Researcher: The target is a HicB-like antitoxin domain-containing protein from Alphaproteobacteria.

Target sequence: MVHYVGIIDGSDDVWGVRIPDIPGAQGGGSTPEEAITSAVAALRDVVSYKRDGGFTIPPASNLADILASGEVGAGEATVMIPLLLDSGRTVRANVTFDAGLLEAIDEAARRSGVTRSAFLASAARAKIAAI

Starting minibinder: GKKLELVAIMEFKTKENATDEEIIKAIKRHAKRLRKYLPKDFKVEKVGDGYLLTSEEDYLVTAEYLGDGRVKIKVYRIIEE

A model of the two together, with the target as the first chain:
Amino acid sequence: MVHYVGIIDGSDDVWGVRIPDIPGAQGGGSTPEEAITSAVAALRDVVSYKRDGGFTIPPASNLADILASGEVGAGEATVMIPLLLDSGRTVRANVTFDAGLLEAIDEAARRSGVTRSAFLASAARAKIAAI
Amino acid sequence: GKKLELVAIMEFKTKENATDEEIIKAIKRHAKRLRKYLPKDFKVEKVGDGYLLTSEEDYLVTAEYLGDGRVKIKVYRIIEE
């Protein structure tokens, strides 16, 4: 699994992660952990866009080279950001659920702070991994 | 004609069940990291179901609330054909 170096900066409730090798992908949040999760999503989306468009994907630099480059400023930290690609694209699908189950799904998604689609994709990945 | 090329995506997490006003405020805080594409004192306006950011001449910068506190900002370069 490919990882890119991310650089964390921020304080209090405004945090960000930038990715030197993929400058178009950035994450943010009120905690470093949220910023990291957001950066993983942004990296996936930028790389997917580039692959779909036939663009080259910059290779990941190693951490030592990033540290030597001077790109990490005072008070900043590094983190390894995984590139999480499944098929490299999404497709629209139509599905049918029991009405009561769908209500429960939507409530669970709301409580988890995600969309219906994101909740379902996460649940499906977990089920697939358990088989 | 003109075409749009996606050049950057910034995602960030903010308050769940945020109002438009809260989302705009959060966009202003986080989008400062997109300085290359935005003037120093850029504005954020609600437009339809999304948000539009004041951008430098060759760019279009939009934002969308995805639910669950997640916001996605996209930066497009405007390319003349």

All structures and binding outcomes here are computed predictions, not measurements.

The first candidate is E5->Q, in the binder's first strand, where the glutamate only grazes target Y49 and F55. How does predicted affinity change?

Modeller: It holds steady, so the starting design remains the running best. Glutamine brushes the same residues, which suggests the charge matters little here.

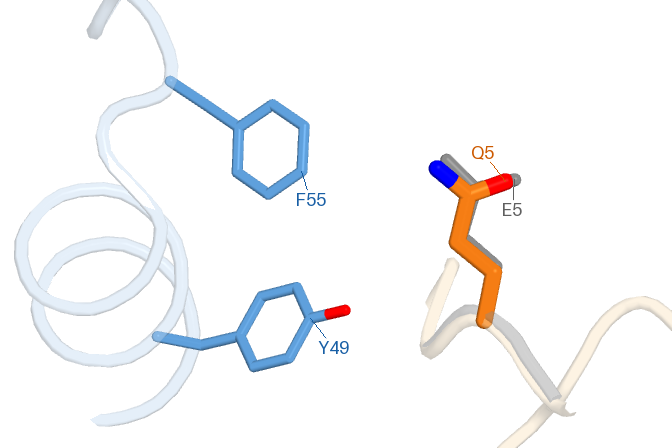
E5->Q beside target Y49 and F55, with the old side chain gray, the new one orange and target residues blue. Each close-up shows one of several predicted models, with close polar atoms joined by dashes; some don't hold up in repeat predictions, and the text doesn't count them.

Researcher: Binder L6 rests against target Y49 and hydrogen-bonds to it through the backbone. How does L6->E compare with the running best?

Modeller: It probably underperforms by a wide margin, so leucine stays. The prediction cannot settle on a reliable pose, leaving no new contacts to interpret. A carboxylate is plausibly a poor substitute for a greasy side chain against an aromatic ring.

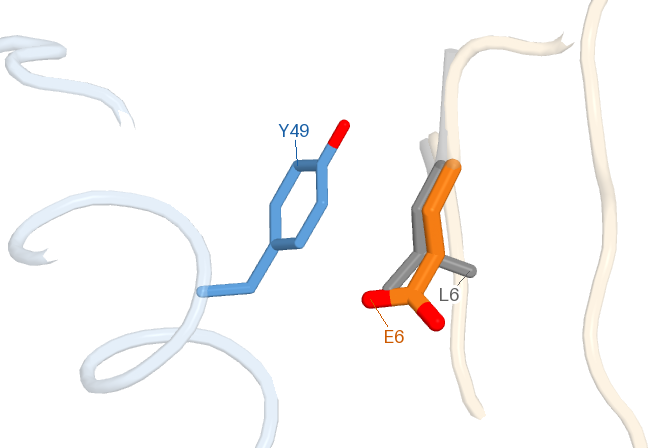
L6->E with target Y49.

Researcher: With L6->Y, an aromatic residue takes over that place against target Y49. How does it bind?

Modeller: Far worse than the running best, by prediction. Tyrosine still lies against Y49, but the backbone hydrogen bond is gone. Taken with the glutamate result, this suggests the site needs leucine's particular size and nonpolar shape.

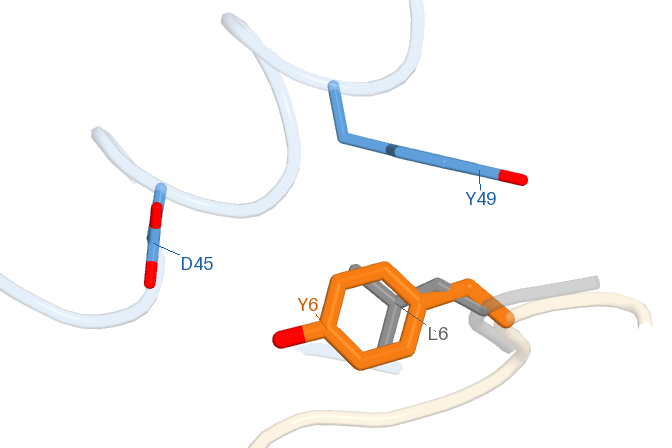
L6->Y with target D45 and Y49.

Researcher: Binder K13 pairs its backbone with target G28 and leans on target E34. Would K13->R loosen the grip?

Modeller: No, the predicted grip stays the same, and lysine is kept. Arginine preserves both interactions, as one might expect of another long, positive side chain beside a glutamate.

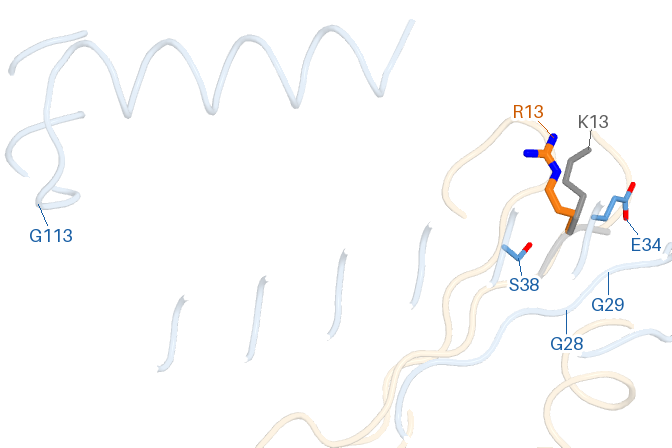
K13->R with target G28, G29, E34 and S38.

Researcher: G67 sits in a binder loop and has no lasting contact with the target. What does G67->N do to predicted affinity?

Modeller: It falls, so the edit is dropped. Asparagine doesn't engage the target either, but binder H30 loses contact with target G28. Glycine may permit a loop shape that supports the fold, though that is an inference.

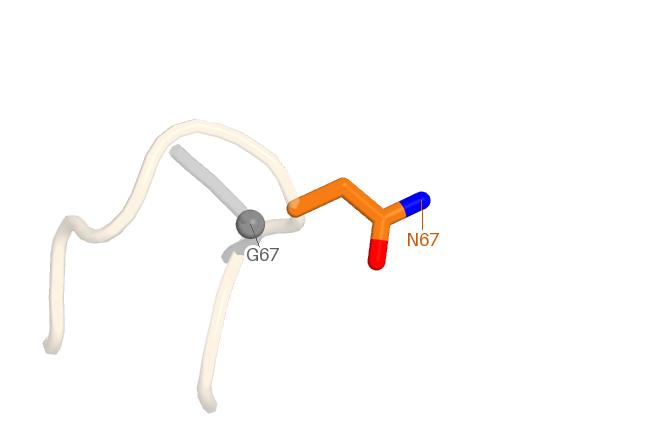
G67->N, with no target residue near enough to draw.

Researcher: Binder E16 is also a loop residue without a stable target contact. How does E16->D fare?

Modeller: It probably matches the running best, which is unchanged. Aspartate keeps the charge on a shorter side chain and likewise finds no steady partner.

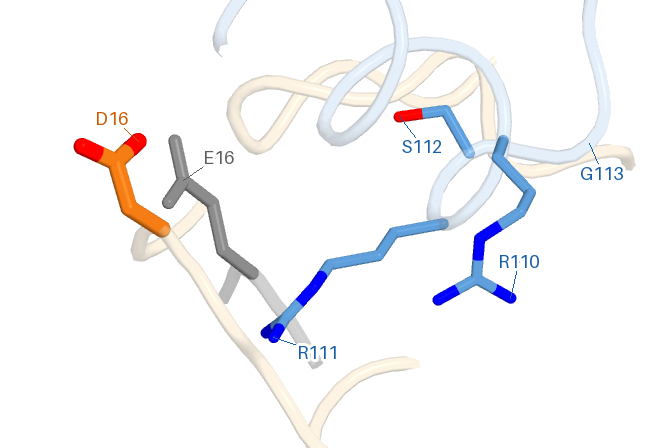
E16->D with target R110, R111, S112 and G113.

Researcher: Back in the first strand, binder M10 lies against target Q26. How does binding compare after M10->E?

Modeller: It is predicted to be much worse, so methionine stays. Glutamate still touches Q26, but neighbouring binder I9 loses contact with target A42. The likely cost is placing a charge where the strands meet, since a carboxylate is hard to strip of water.

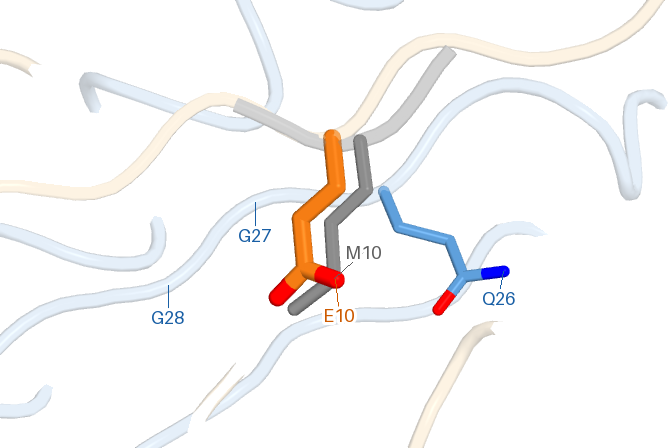
M10->E with target Q26, G27 and G28.

Researcher: Would E16->P, at that binder loop position with no steady target contact, weaken the hold?

Modeller: No, the modelled hold is about the same, and the edit isn't adopted. Proline also stays clear of the target. The loop appears to tolerate both a stiffer backbone and the loss of charge.

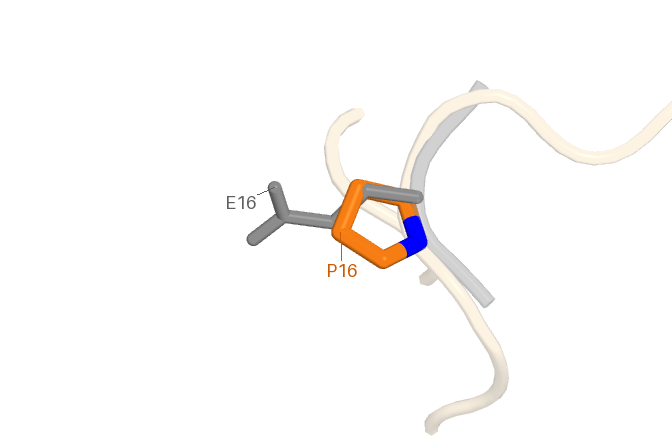
E16->P, with no target residue within drawing range.

Researcher: Binder D68 follows G67 in its loop and makes no persistent target contact. How does predicted affinity respond to D68->T?

Modeller: It drops, and aspartate is retained. Threonine gains no target contact, while binder I9 comes away from target A42. Aspartate often suits turns better than a beta-branched residue does, so the effect may travel through the fold.

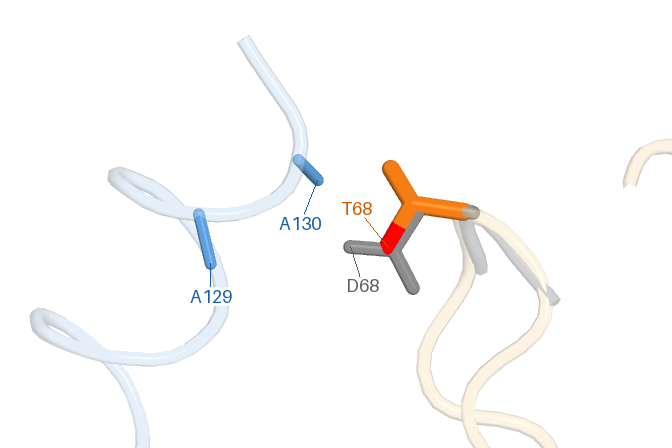
D68->T with target A129 and A130.

Researcher: In the binder's first helix, L34 just brushes target Q26. How does L34->H measure up?

Modeller: It probably underperforms the running best and is set aside. Histidine actually sits against Q26 and hydrogen-bonds to it, so the contacts don't explain the decline. Perhaps leucine's nonpolar bulk is worth more to the binder's own packing than the new bond is to the interface.

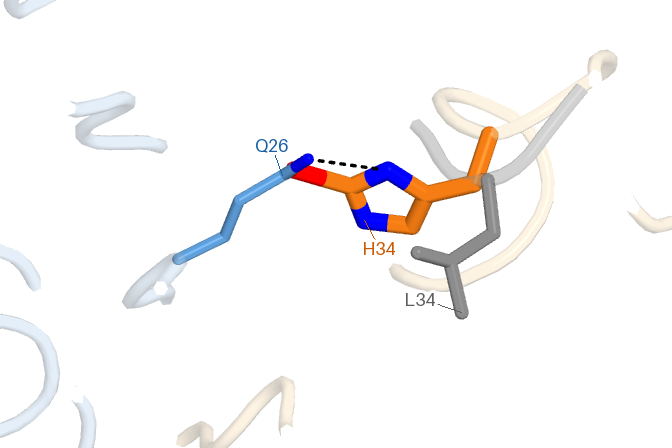
L34->H with target Q26.

Researcher: Binder V7, in the first strand, has only a glancing contact with target G24. How does V7->F bind by comparison?

Modeller: Worse, according to the prediction, so valine stays. Phenylalanine makes the same faint contact. The larger ring might crowd the binder itself, but the interface offers no clear explanation.

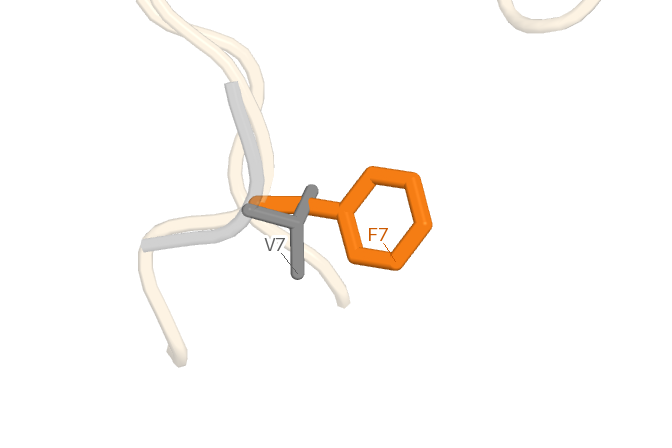
V7->F, with no target residue close enough to show.

Researcher: M10->L changes the binder methionine that lies against target Q26. Would the grip loosen?

Modeller: No, it is predicted to tighten, and this candidate becomes the running best. Leucine touches both Q26 and G27 of the target, and binder R33 gains a hydrogen bond to Q26. A compact, branched hydrocarbon seems to fit over this glycine-rich strand better than flexible methionine or charged glutamate.

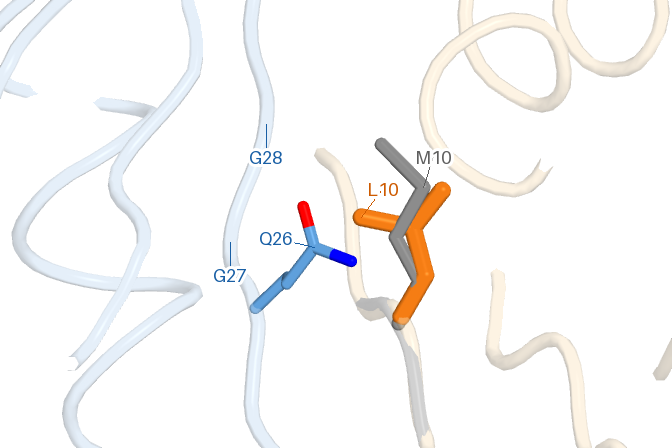
M10->L with target Q26, G27 and G28.

Researcher: With L10 now in place, consider A8->S. The binder's alanine sits against target G24. What happens to predicted affinity?

Modeller: It is about level, so alanine stays. Serine keeps the contact and adds a hydrogen bond to the G24 backbone. That bond may only repay the hydroxyl's lost bonds to water.

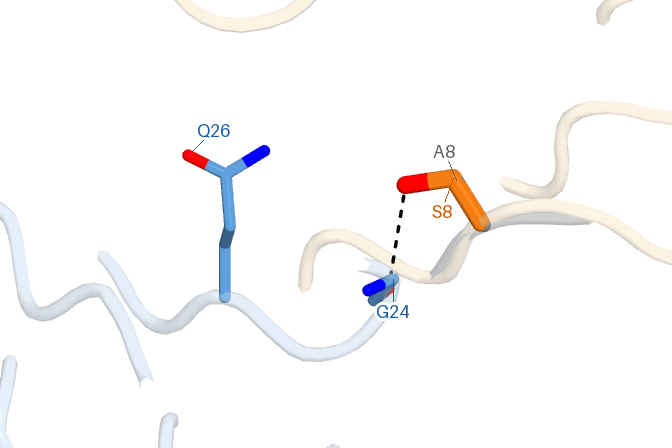
A8->S with target G24 and Q26.

Researcher: How does E16->P perform in the L10 background, where the binder's glutamate still has no steady target partner?

Modeller: It probably matches the running best and isn't carried forward. Proline again forms no lasting contact, consistent with a position that contributes little to the interface.

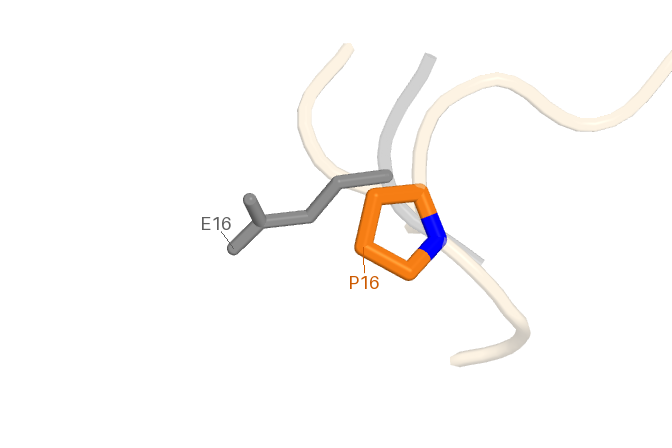
E16->P in the L10 background, with no target residue near enough to draw.

Researcher: Binder K3, early in the first strand, has no stable contact with the target. How does binding compare following K3->P?

Modeller: It is predicted to be comparable, and lysine is kept. Proline doesn't engage the target either. It often disrupts strands, but this position probably lies far enough from the segment that pairs with the target.

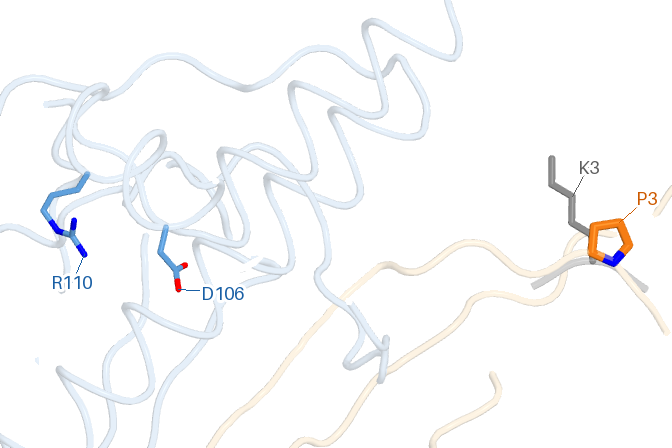
K3->P with target D106 and R110.

Researcher: Binder E11 makes backbone hydrogen bonds with target Q26 and G28. Its side chain meets S38, A41 and A42 on the target helix, close to the similarly charged D45. Would E11->I cost any grip?

Modeller: No, the computed grip tightens, and I11 joins L10 in the running best. Isoleucine preserves the backbone bonds and the helix contacts, without a negative charge near D45. It also favors strands and suits an alanine-rich surface, so relieved repulsion and better nonpolar fit may both contribute.

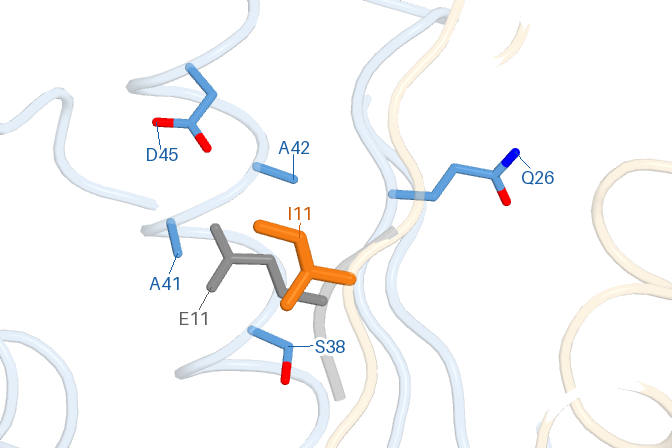
E11->I with target Q26, S38, A41, A42 and D45.

Researcher: On the binder carrying L10 and I11, E5 still only skims target Y49 and F55. How does E5->Q affect predicted affinity now?

Modeller: It holds steady, so glutamate remains. Glutamine makes the same light contacts. Unlike at position 11, removing this charge brings no evident gain, perhaps because there is no comparable repulsion to relieve.

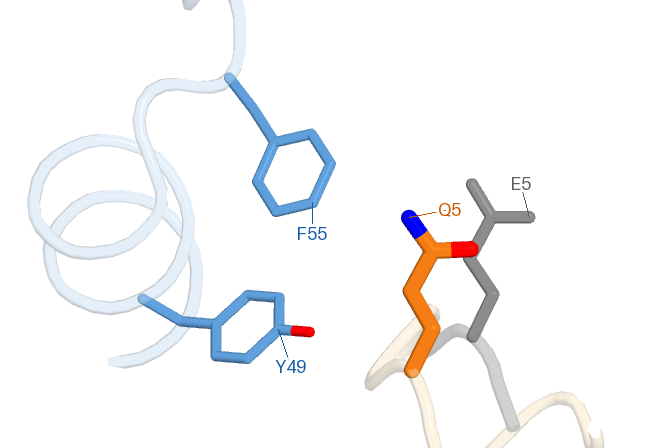
E5->Q in the L10 and I11 background, with target Y49 and F55.

Researcher: R29, in the binder's first helix, forms a salt bridge with target D13. How does R29->L compare with the running best?

Modeller: It probably matches it, and arginine is retained. Leucine loses the salt bridge and has no steady target contact. The bridge may be worth little because surrounding water screens it.

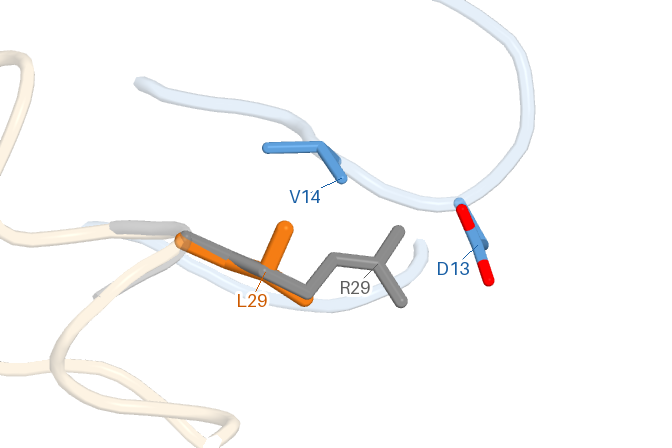
R29->L with target D13 and V14.

Researcher: Which design is best overall?

Modeller: The one carrying M10->L + E11->I. It is predicted to bind far better than the starting design, and its modelled interface is confident.

Final sequence: GKKLELVAILIFKTKENATDEEIIKAIKRHAKRLRKYLPKDFKVEKVGDGYLLTSEEDYLVTAEYLGDGRVKIKVYRIIEE

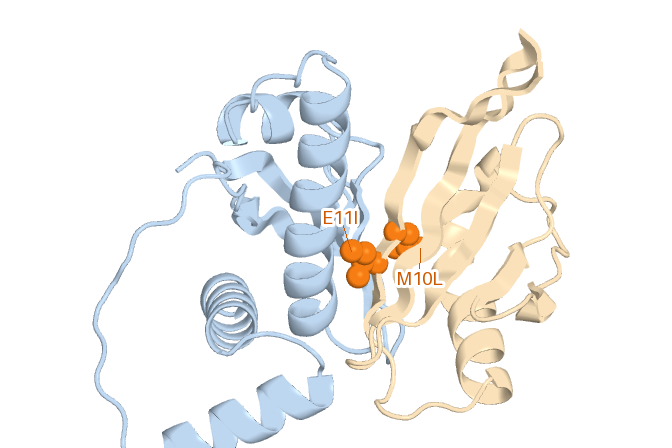
The final complex, with the target pale blue, the binder pale orange and the changed side chains as orange spheres.

Researcher: What does this target want from a binder?

Modeller: The predictions favor a strand that pairs with the target's G24 to G28 stretch through the backbones of binder positions 9, 11 and 13. Its central side chains are best nonpolar: I9 against target D45 and V46, L10 over Q26 and G27, and I11 against S38, A41 and A42. Binder position 6 favors leucine against target Y49. Alanine or serine serves at position 8, and lysine or arginine at 13, beside target E34.

Around that core, binder F12 and H30 cover target G28, R33 reaches target D9 and Q26, and K72 forms a salt bridge with target D45. None of these binder residues is varied, so their individual worth is unknown. Binder positions 3, 5, 16 and 29 tolerate the substitutions tried.

The predictions argue against glutamate at binder positions 6, 10 and 11, large aromatics at 6 and 7, and histidine at 34 despite its added hydrogen bond. They also favor keeping binder G67 and D68, which appear to matter without holding the target directly.